Engineer: The target is a flavin reductase-like domain-containing protein from Actinomycetota, possibly one domain of it: MPSPDPDTFRTAMASLPTGVTIVATSGDDGPAGATANAVTSLSIDPMLMLACLDRGSRTLLAVQAADRFSVSVLHDGQEGVARSFATKAPVAEKWAGVAWSERDGLPAIDDALLWVACDLQDVIAAGDHVILTGAVTDLATASGVPLVFHGGDYQPLG

The starting design is a 65-residue helical minibinder: SDEEKVEALNEFFFQVADQGAADGPESPRFVAMREAFAATAERVLGEVTSPEYQRVVERSMRRLA

Predicted structure:
């Protein structure tokens, strides 16, 4: 049986709801980060996160250099952050327009529902993306309604 | 530029990693690609001046070694 074509695949994947995150790290010239929706907890023992980044991502280079990354899980009021970090705009412009702070040497988007700090474990090639695994070193949570990506658009859960 | 060189090397790194996953560590094709990567990475390391990009190259070399 023939495989589906790429457009059919993209359309079908819109049926899969995901959380929305910023995967970020601290570079020599300031923070770097990108919007990512292919992120999940991977393991409890050891505590690992999994995050996927485009192979051509500038954030990937920064993560590889720093050997660390953070994940900020966005709440429903943060669609603007999600859209901004999904663009190719200059890094400094993205971070100037967002409320963020540094925690444990890694960027944290203010008011995110979850922030996780990771030491980089594996960098695994997988098609046009890279799978990063990270050993969890710290985390923080907050109350709120998650931002969801579904049907090709951002929306609150519920 | 340094960025362009490092981006190209990173694409090569992932191509080699893909080949290793597909073929296994003893494949002649994978071994040849890894050797070509190491030579290219050494050249790029000598050309780039940014410490951050130097770390990317060095870490990539270690991951495929």
């Amino acid at each position: 049986m023939p495989s589906p074509d790429p457009d059919t695949f993209r359309t079908a994947m819109a049926s899969l709801p995901t959380g929305v995150t910023i995967v970020a790290t601290s570079g020599d010239d300031g923070p770097a980060g990108a919007t990512a929706n292919a992120v999940t907890s991977l393991s409890i023992d050891p505590m690992l996160m999994l995050a996927c980044l485009d192979r051509g991502s500038r954030t990937l280079l920064a993560v590889q250099a720093a050997d660390r990354f953070s994940v900020s899980v966005l709440h429903d009021g943060q669609e603007g952050v999600a859209r901004s970090f999904a663009t190719k705009a200059p890094v400094a412009e993205k971070w100037a327009g967002v409320a963020w702070s540094e925690r444990d040497g890694l960027p944290a988007i203010d008011d995110a529902l979850l922030w996780v700090a990771c030491d980089l474990q594996d960098v695994i090639a997988a098609g046009d993306h890279v799978i990063l695994t990270g050993a969890v070193t710290d985390l923080a949570t907050a109350s709120g309604v998650p931002l969801v990506f579904h049907g090709g658009d951002y929306q609150p859960l519920g | 530029s340094d960025e362009e060189k490092v981006e190209a090397l990173n694409e090569f790194f992932f191509q080699v990693a893909d080949q290793g996953a597909a073929d296994g560590p003893e494949s002649p094709r994978f071994v040849a690609m890894r050797e070509a990567f190491a030579a290219t990475a050494e050249r790029v390391l000598g050309e780039v001046t940014s410490p951050e990009y130097q770390r990317v190259v060095e870490r990539s070399m270690r991951r495929l070694a």

How does it sit?

Analyst: The prediction finds no reliable placement, so its residues have no contacts to describe. All structures and outcomes here are computed, not measured.

Engineer: What about F14H/A17E in the binder's first helix, together with E52K in its third?

Analyst: The predicted effect is negative. The binder is still unplaced, so contacts cannot explain why.

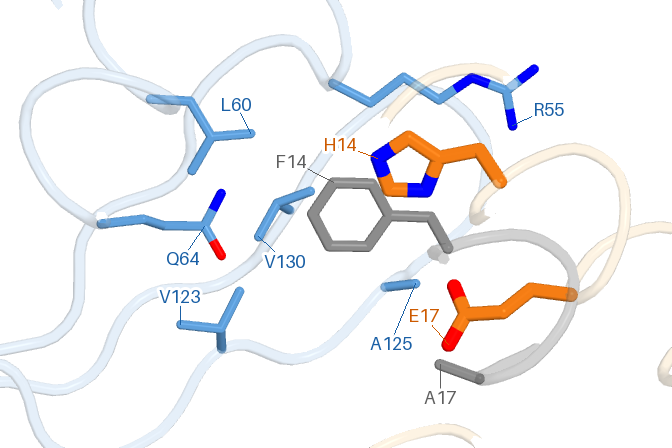
F14H/A17E with target R55, V123, A125 and V130, showing old side chains in gray, new ones in orange and target residues in blue. Dashes in these pictures mark polar contacts in a single prediction; the text goes by what most predictions agree on, which may be fewer bonds.

Engineer: And R63E, near the end of the third helix?

Analyst: This charge reversal is predicted to be tolerated. With no dependable pose, that says little about the position, and the starting design remains the template.

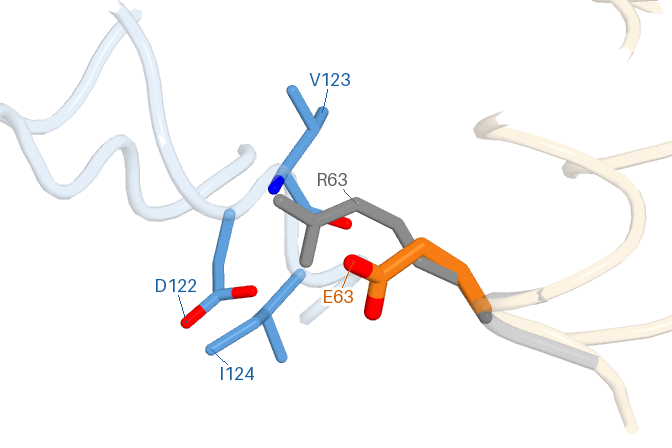
R63E with target D122, V123 and I124, the old binder laid onto the new pose.

Engineer: How does F14L/R55K/R63S fare?

Analyst: It comes out behind in the prediction. No settled interface emerges to show which substitution matters.

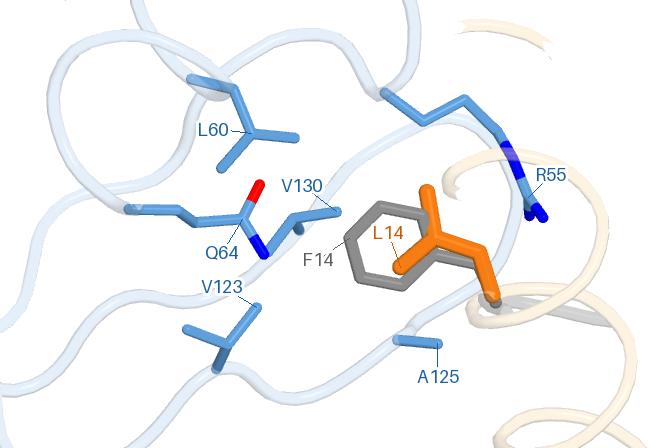
F14L with target L60, V123, A125 and V130.

Engineer: What does F14W/E52Y/R59T do?

Analyst: It is expected to be a weaker binder. The larger aromatic side chains bring no clear docking site, and the template stands.

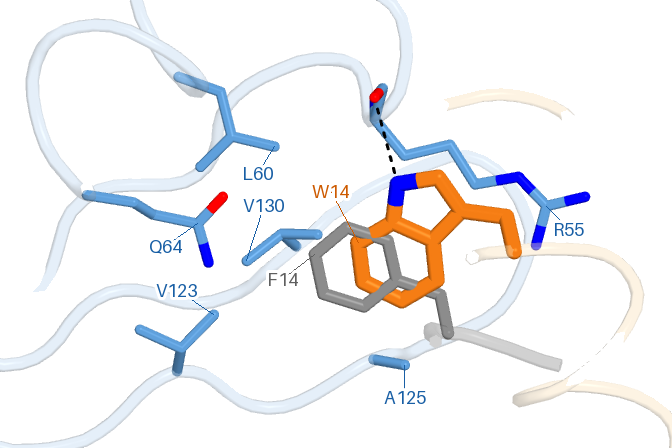
F14W with target L60, Q64, V123 and V130.

Engineer: What about E7R/A17Q/A22K, all in the first helix?

Analyst: That is a large predicted gain, and it becomes the template. The binder now docks through its first and third helices. Its R7 hydrogen-bonds to the backbone of target G56 and rests on target L61, despite the nearby positive charge of target R58. Its Q17 hydrogen-bonds to the backbone of target V123, in a strand, while K22 makes no lasting contact. The new hydrogen bonds may fix the first helix in place, but this design alone cannot divide the credit.

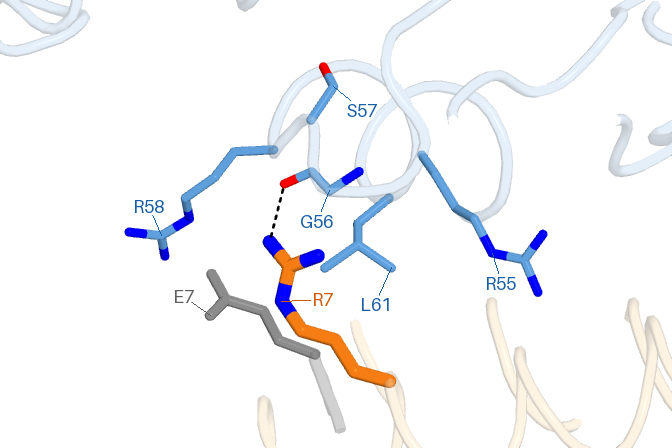
E7R with target G56, R58 and L61.

Engineer: Take Q17M/E52D/Y53F. Besides Q17's backbone bond, the binder has E52 against target D28 and A65, hydrogen-bonded to the D28 backbone, and Y53 grazing target L61.

Analyst: The prediction shows a loss. Binder D52 and F53 keep much the same contacts, but M17 only brushes the target strand. Methionine cannot replace the amide's hydrogen bond, which is one plausible cause. Binder R59 and R63 also lose some contact.

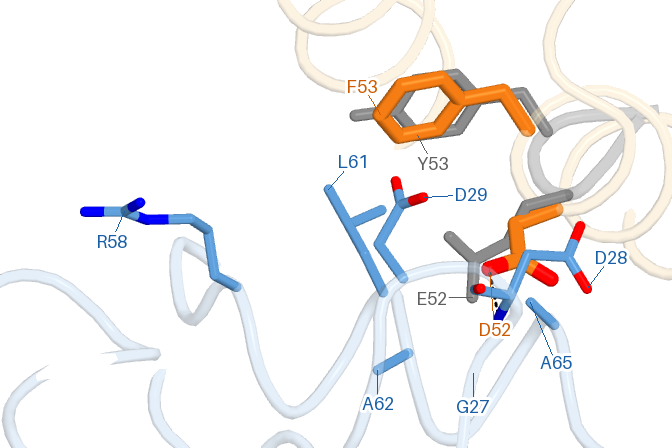
E52D/Y53F with target D28, L61 and A65.

Engineer: What about R63N? Binder R63 forms a salt bridge with target D67, lies against L120 and V123, and hydrogen-bonds to the Q121 backbone.

Analyst: It is predicted to be severely damaging. N63 has no stable contact, and binder E52 and R59 lose their original backbone bonds, although R59 shifts toward target L120 and Q121. Asparagine probably lacks the reach and charge to serve this patch.

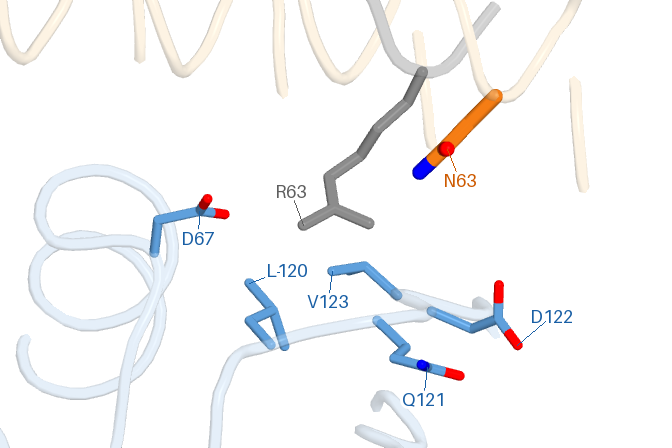
R63N with target D67, L120, Q121 and V123.

Engineer: Consider R7H/Q17E/E52L. All of these binder positions currently hydrogen-bond to target backbone, at G56, V123 and D28 respectively.

Analyst: The design falls far behind in the prediction. Binder H7 keeps the G56 bond, but E17 and L52 lose theirs and make only glancing contact. Charged glutamate cannot donate a hydrogen bond as glutamine does, and leucine has no polar group. Either could contribute, as could the shorter side chain at position 7.

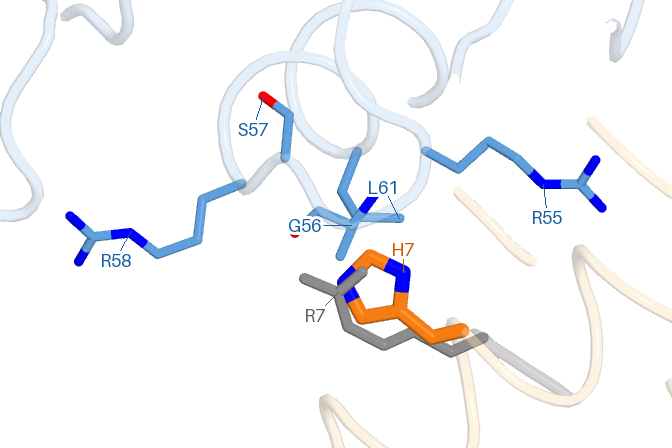
R7H with target G56, R58 and L61.

Engineer: And R59H? Binder R59 hydrogen-bonds to the backbone of target A65 and A66 and leans on D67.

Analyst: The predicted effect is neutral, so the template keeps arginine. Binder H59 rests on target Q64 and hydrogen-bonds to D67, while binder R62 takes over the D67 salt bridge from R63. The new contacts seem to offset the lost ones.

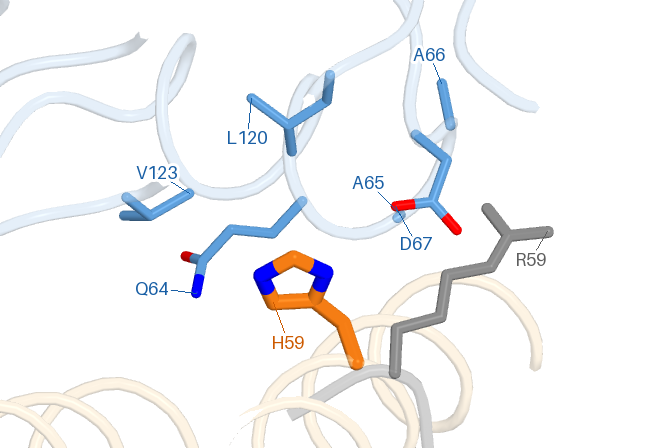
R59H with target Q64, A65, A66 and D67.

Engineer: What happens with R7S/Q17D/E52Q, at the binder positions bonded to target G56, V123 and D28?

Analyst: It is expected to be a much weaker binder. Its Q52 retains the D28 backbone bond and removes an acid-acid pairing, but S7 and D17 hardly reach the target. Their shortness is the likelier problem, though neither is changed alone.

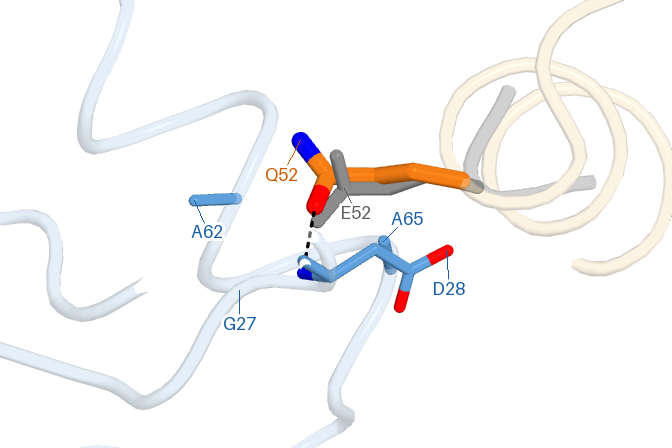
E52Q with target D28 and A65.

Engineer: What about R63A, replacing the binder arginine that spans target D67, L120, Q121 and V123?

Analyst: It is predicted to be damaging, though less so than asparagine. Binder A63 also loses touch with the target, suggesting that both designs miss the long side chain. Alanine's greater preference for helices might explain the difference.

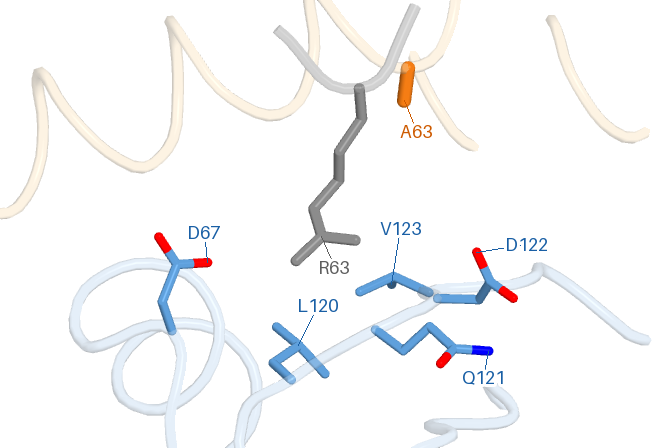
R63A with target D67, L120, Q121 and V123.

Engineer: And R7E alone? That restores the starting residue where the binder now meets target G56 and L61.

Analyst: The predicted effect is strongly negative. Binder E7 loses the G56 hydrogen bond and only skims L61. This isolates R7 as an important part of the earlier gain. An acid might look better beside target R58, but arginine's hydrogen bonding and packing apparently outweigh the charge repulsion.

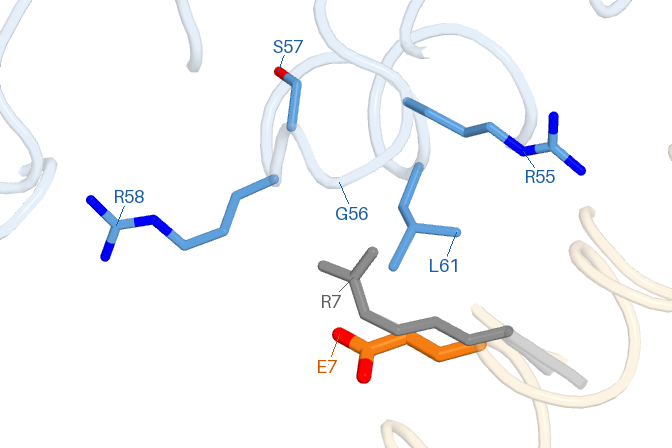
R7E with target G56, R58 and L61.

Engineer: Take V6F/R7M/E52L. Binder V6 grazes target L61, while R7 and E52 hold the backbone of target G56 and D28.

Analyst: That gives a large predicted loss. Binder F6 rests on target Q64 and M7 on L61, but both backbone bonds disappear, as does the salt bridge from binder R55 to target D28. Hydrophobic contact seems a poor exchange for these polar links.

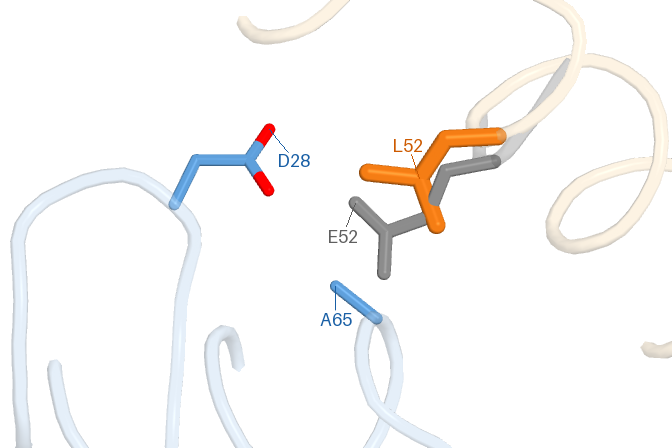
E52L with target D28 and A65, the old binder laid onto the new pose.

Engineer: What about Y53A? Binder Y53 has only that light contact with target L61.

Analyst: It comes out behind in the prediction. A53 is out of contact, and binder R59 loses its bond to target A66. Such small changes hardly explain the result; the tyrosine may support the binder's own fold.

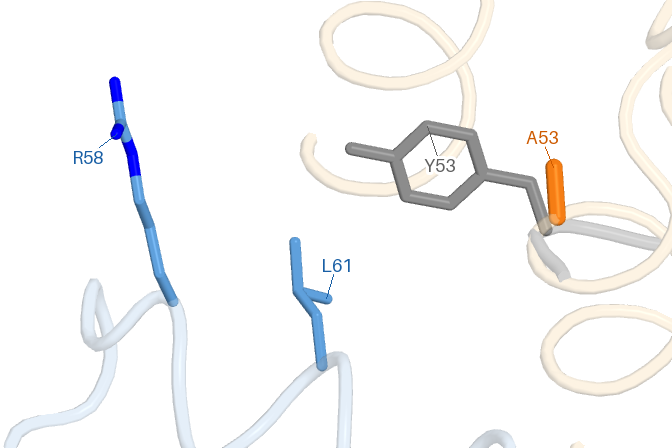
Y53A with target R58 and L61.

Engineer: And R59W, replacing the binder arginine that lies on target D67 and bonds to the A65 and A66 backbone?

Analyst: It is predicted to be advantageous and becomes the template. Binder W59 spreads across target Q64, D67, L120 and V123 and hydrogen-bonds to D67, while binder R62 gains a salt bridge to D67. Histidine makes a similar hydrogen bond without a gain, so the benefit probably comes from the larger ring reaching hydrophobic L120 and V123.

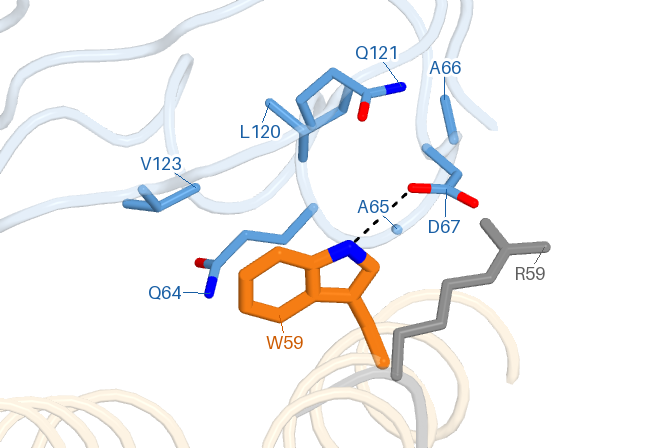
R59W with target Q64, D67, L120 and V123.

Engineer: Consider F14T/Y53R/W59H. Binder F14 sits on target V123, A125 and V130, Y53 brushes L61, and W59 covers the patch just described.

Analyst: The predicted loss is large, and the binder no longer has a reliable placement. Shrinking F14 and W59 together may remove too much hydrophobic contact, while Y53R could disturb the fold. Their effects cannot be separated.

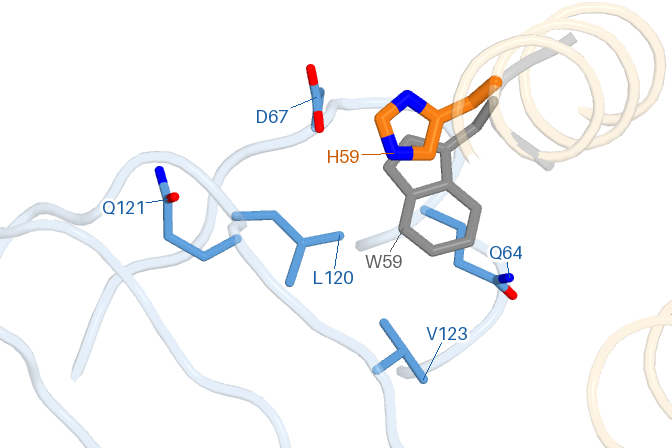
W59H with target Q64, D67, L120 and V123, the variant laid onto the earlier design's pose.

Engineer: What about E52Y/V56N/W59Q? Binder E52 bonds to the target D28 backbone, V56 nestles against target L61, Q64 and A65, and W59 reaches from Q64 to the strands.

Analyst: It ends up far behind in the prediction. Binder Y52 lies against target G27, D28, A62 and A65, and N56 bonds to the L61 backbone, but Q59 touches only D67. The salt bridges from binder R55 and R62 also vanish. The new contacts probably cannot replace those and the tryptophan's coverage.

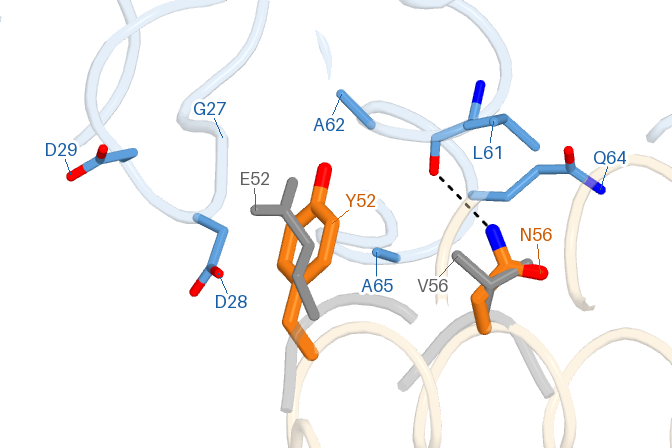
E52Y/V56N with target G27, D28, L61 and A65.

Engineer: And E11R/Q17M/R55F? Binder E11 pairs with target R55, and Q17 bonds to the target V123 backbone. The binder's own R55 pairs with target D28 and lies on A65.

Analyst: The predicted effect is sharply negative. Binder R11 makes no sustained contact, M17 merely grazes target A125, and F55 rests on target D67. Binder W59 also loses its hydrogen bond. Binder D18 picks up a salt bridge to target R55, but that apparently cannot offset the lost polar contacts.

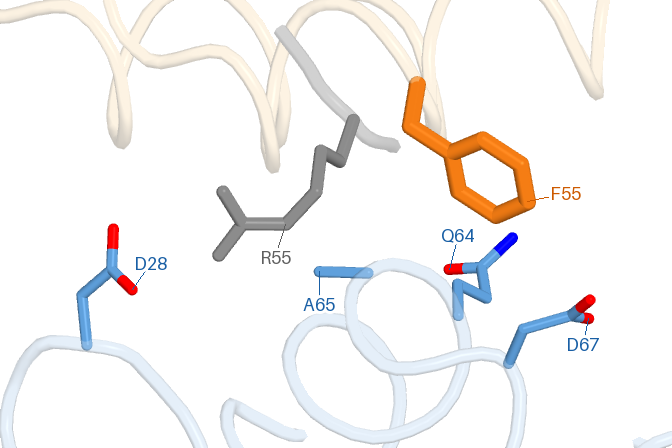
R55F with target D28, Q64, A65 and D67.

Engineer: Which design is best overall?

Analyst: The one carrying E7R/A17Q/A22K/R59W. It has a confidently modelled interface and is expected to be a much stronger binder than the start: SDEEKVRALNEFFFQVQDQGAKDGPESPRFVAMREAFAATAERVLGEVTSPEYQRVVEWSMRRLA

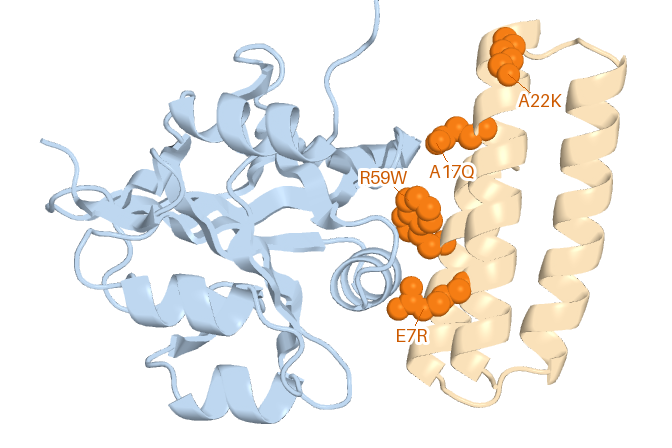
The whole final complex, with the target pale blue, the binder pale orange and side chains that differ from the start as orange spheres.

Engineer: So what does this target want from a binder?

Analyst: The predictions favor hydrophobic packing bordered by polar side chains that reach exposed target backbone. Single substitutions give the clearest support for three binder positions: arginine at 7 for target G56 and L61, tryptophan at 59 for target L120, V123 and D67, and arginine at 63 for the target Q121 backbone. Tyrosine at 53 is also preferred to alanine, for less clear reasons.

The other preferences rest on modelled contacts and combined substitutions. Binder F14 and V56 supply nonpolar surface against the target's strands and helix. Binder Q17 and E52 hydrogen-bond to the backbone of target V123 and D28, and binder N10 to target Q64. Salt bridges join binder E3 to target R58, binder E11 to target R55, binder R55 to target D28, and binder R62 to target D67.

The predictions argue against an acid at binder position 7, short side chains at 63, shrinking the aromatic residues together, and trading backbone hydrogen bonds for hydrophobic bulk.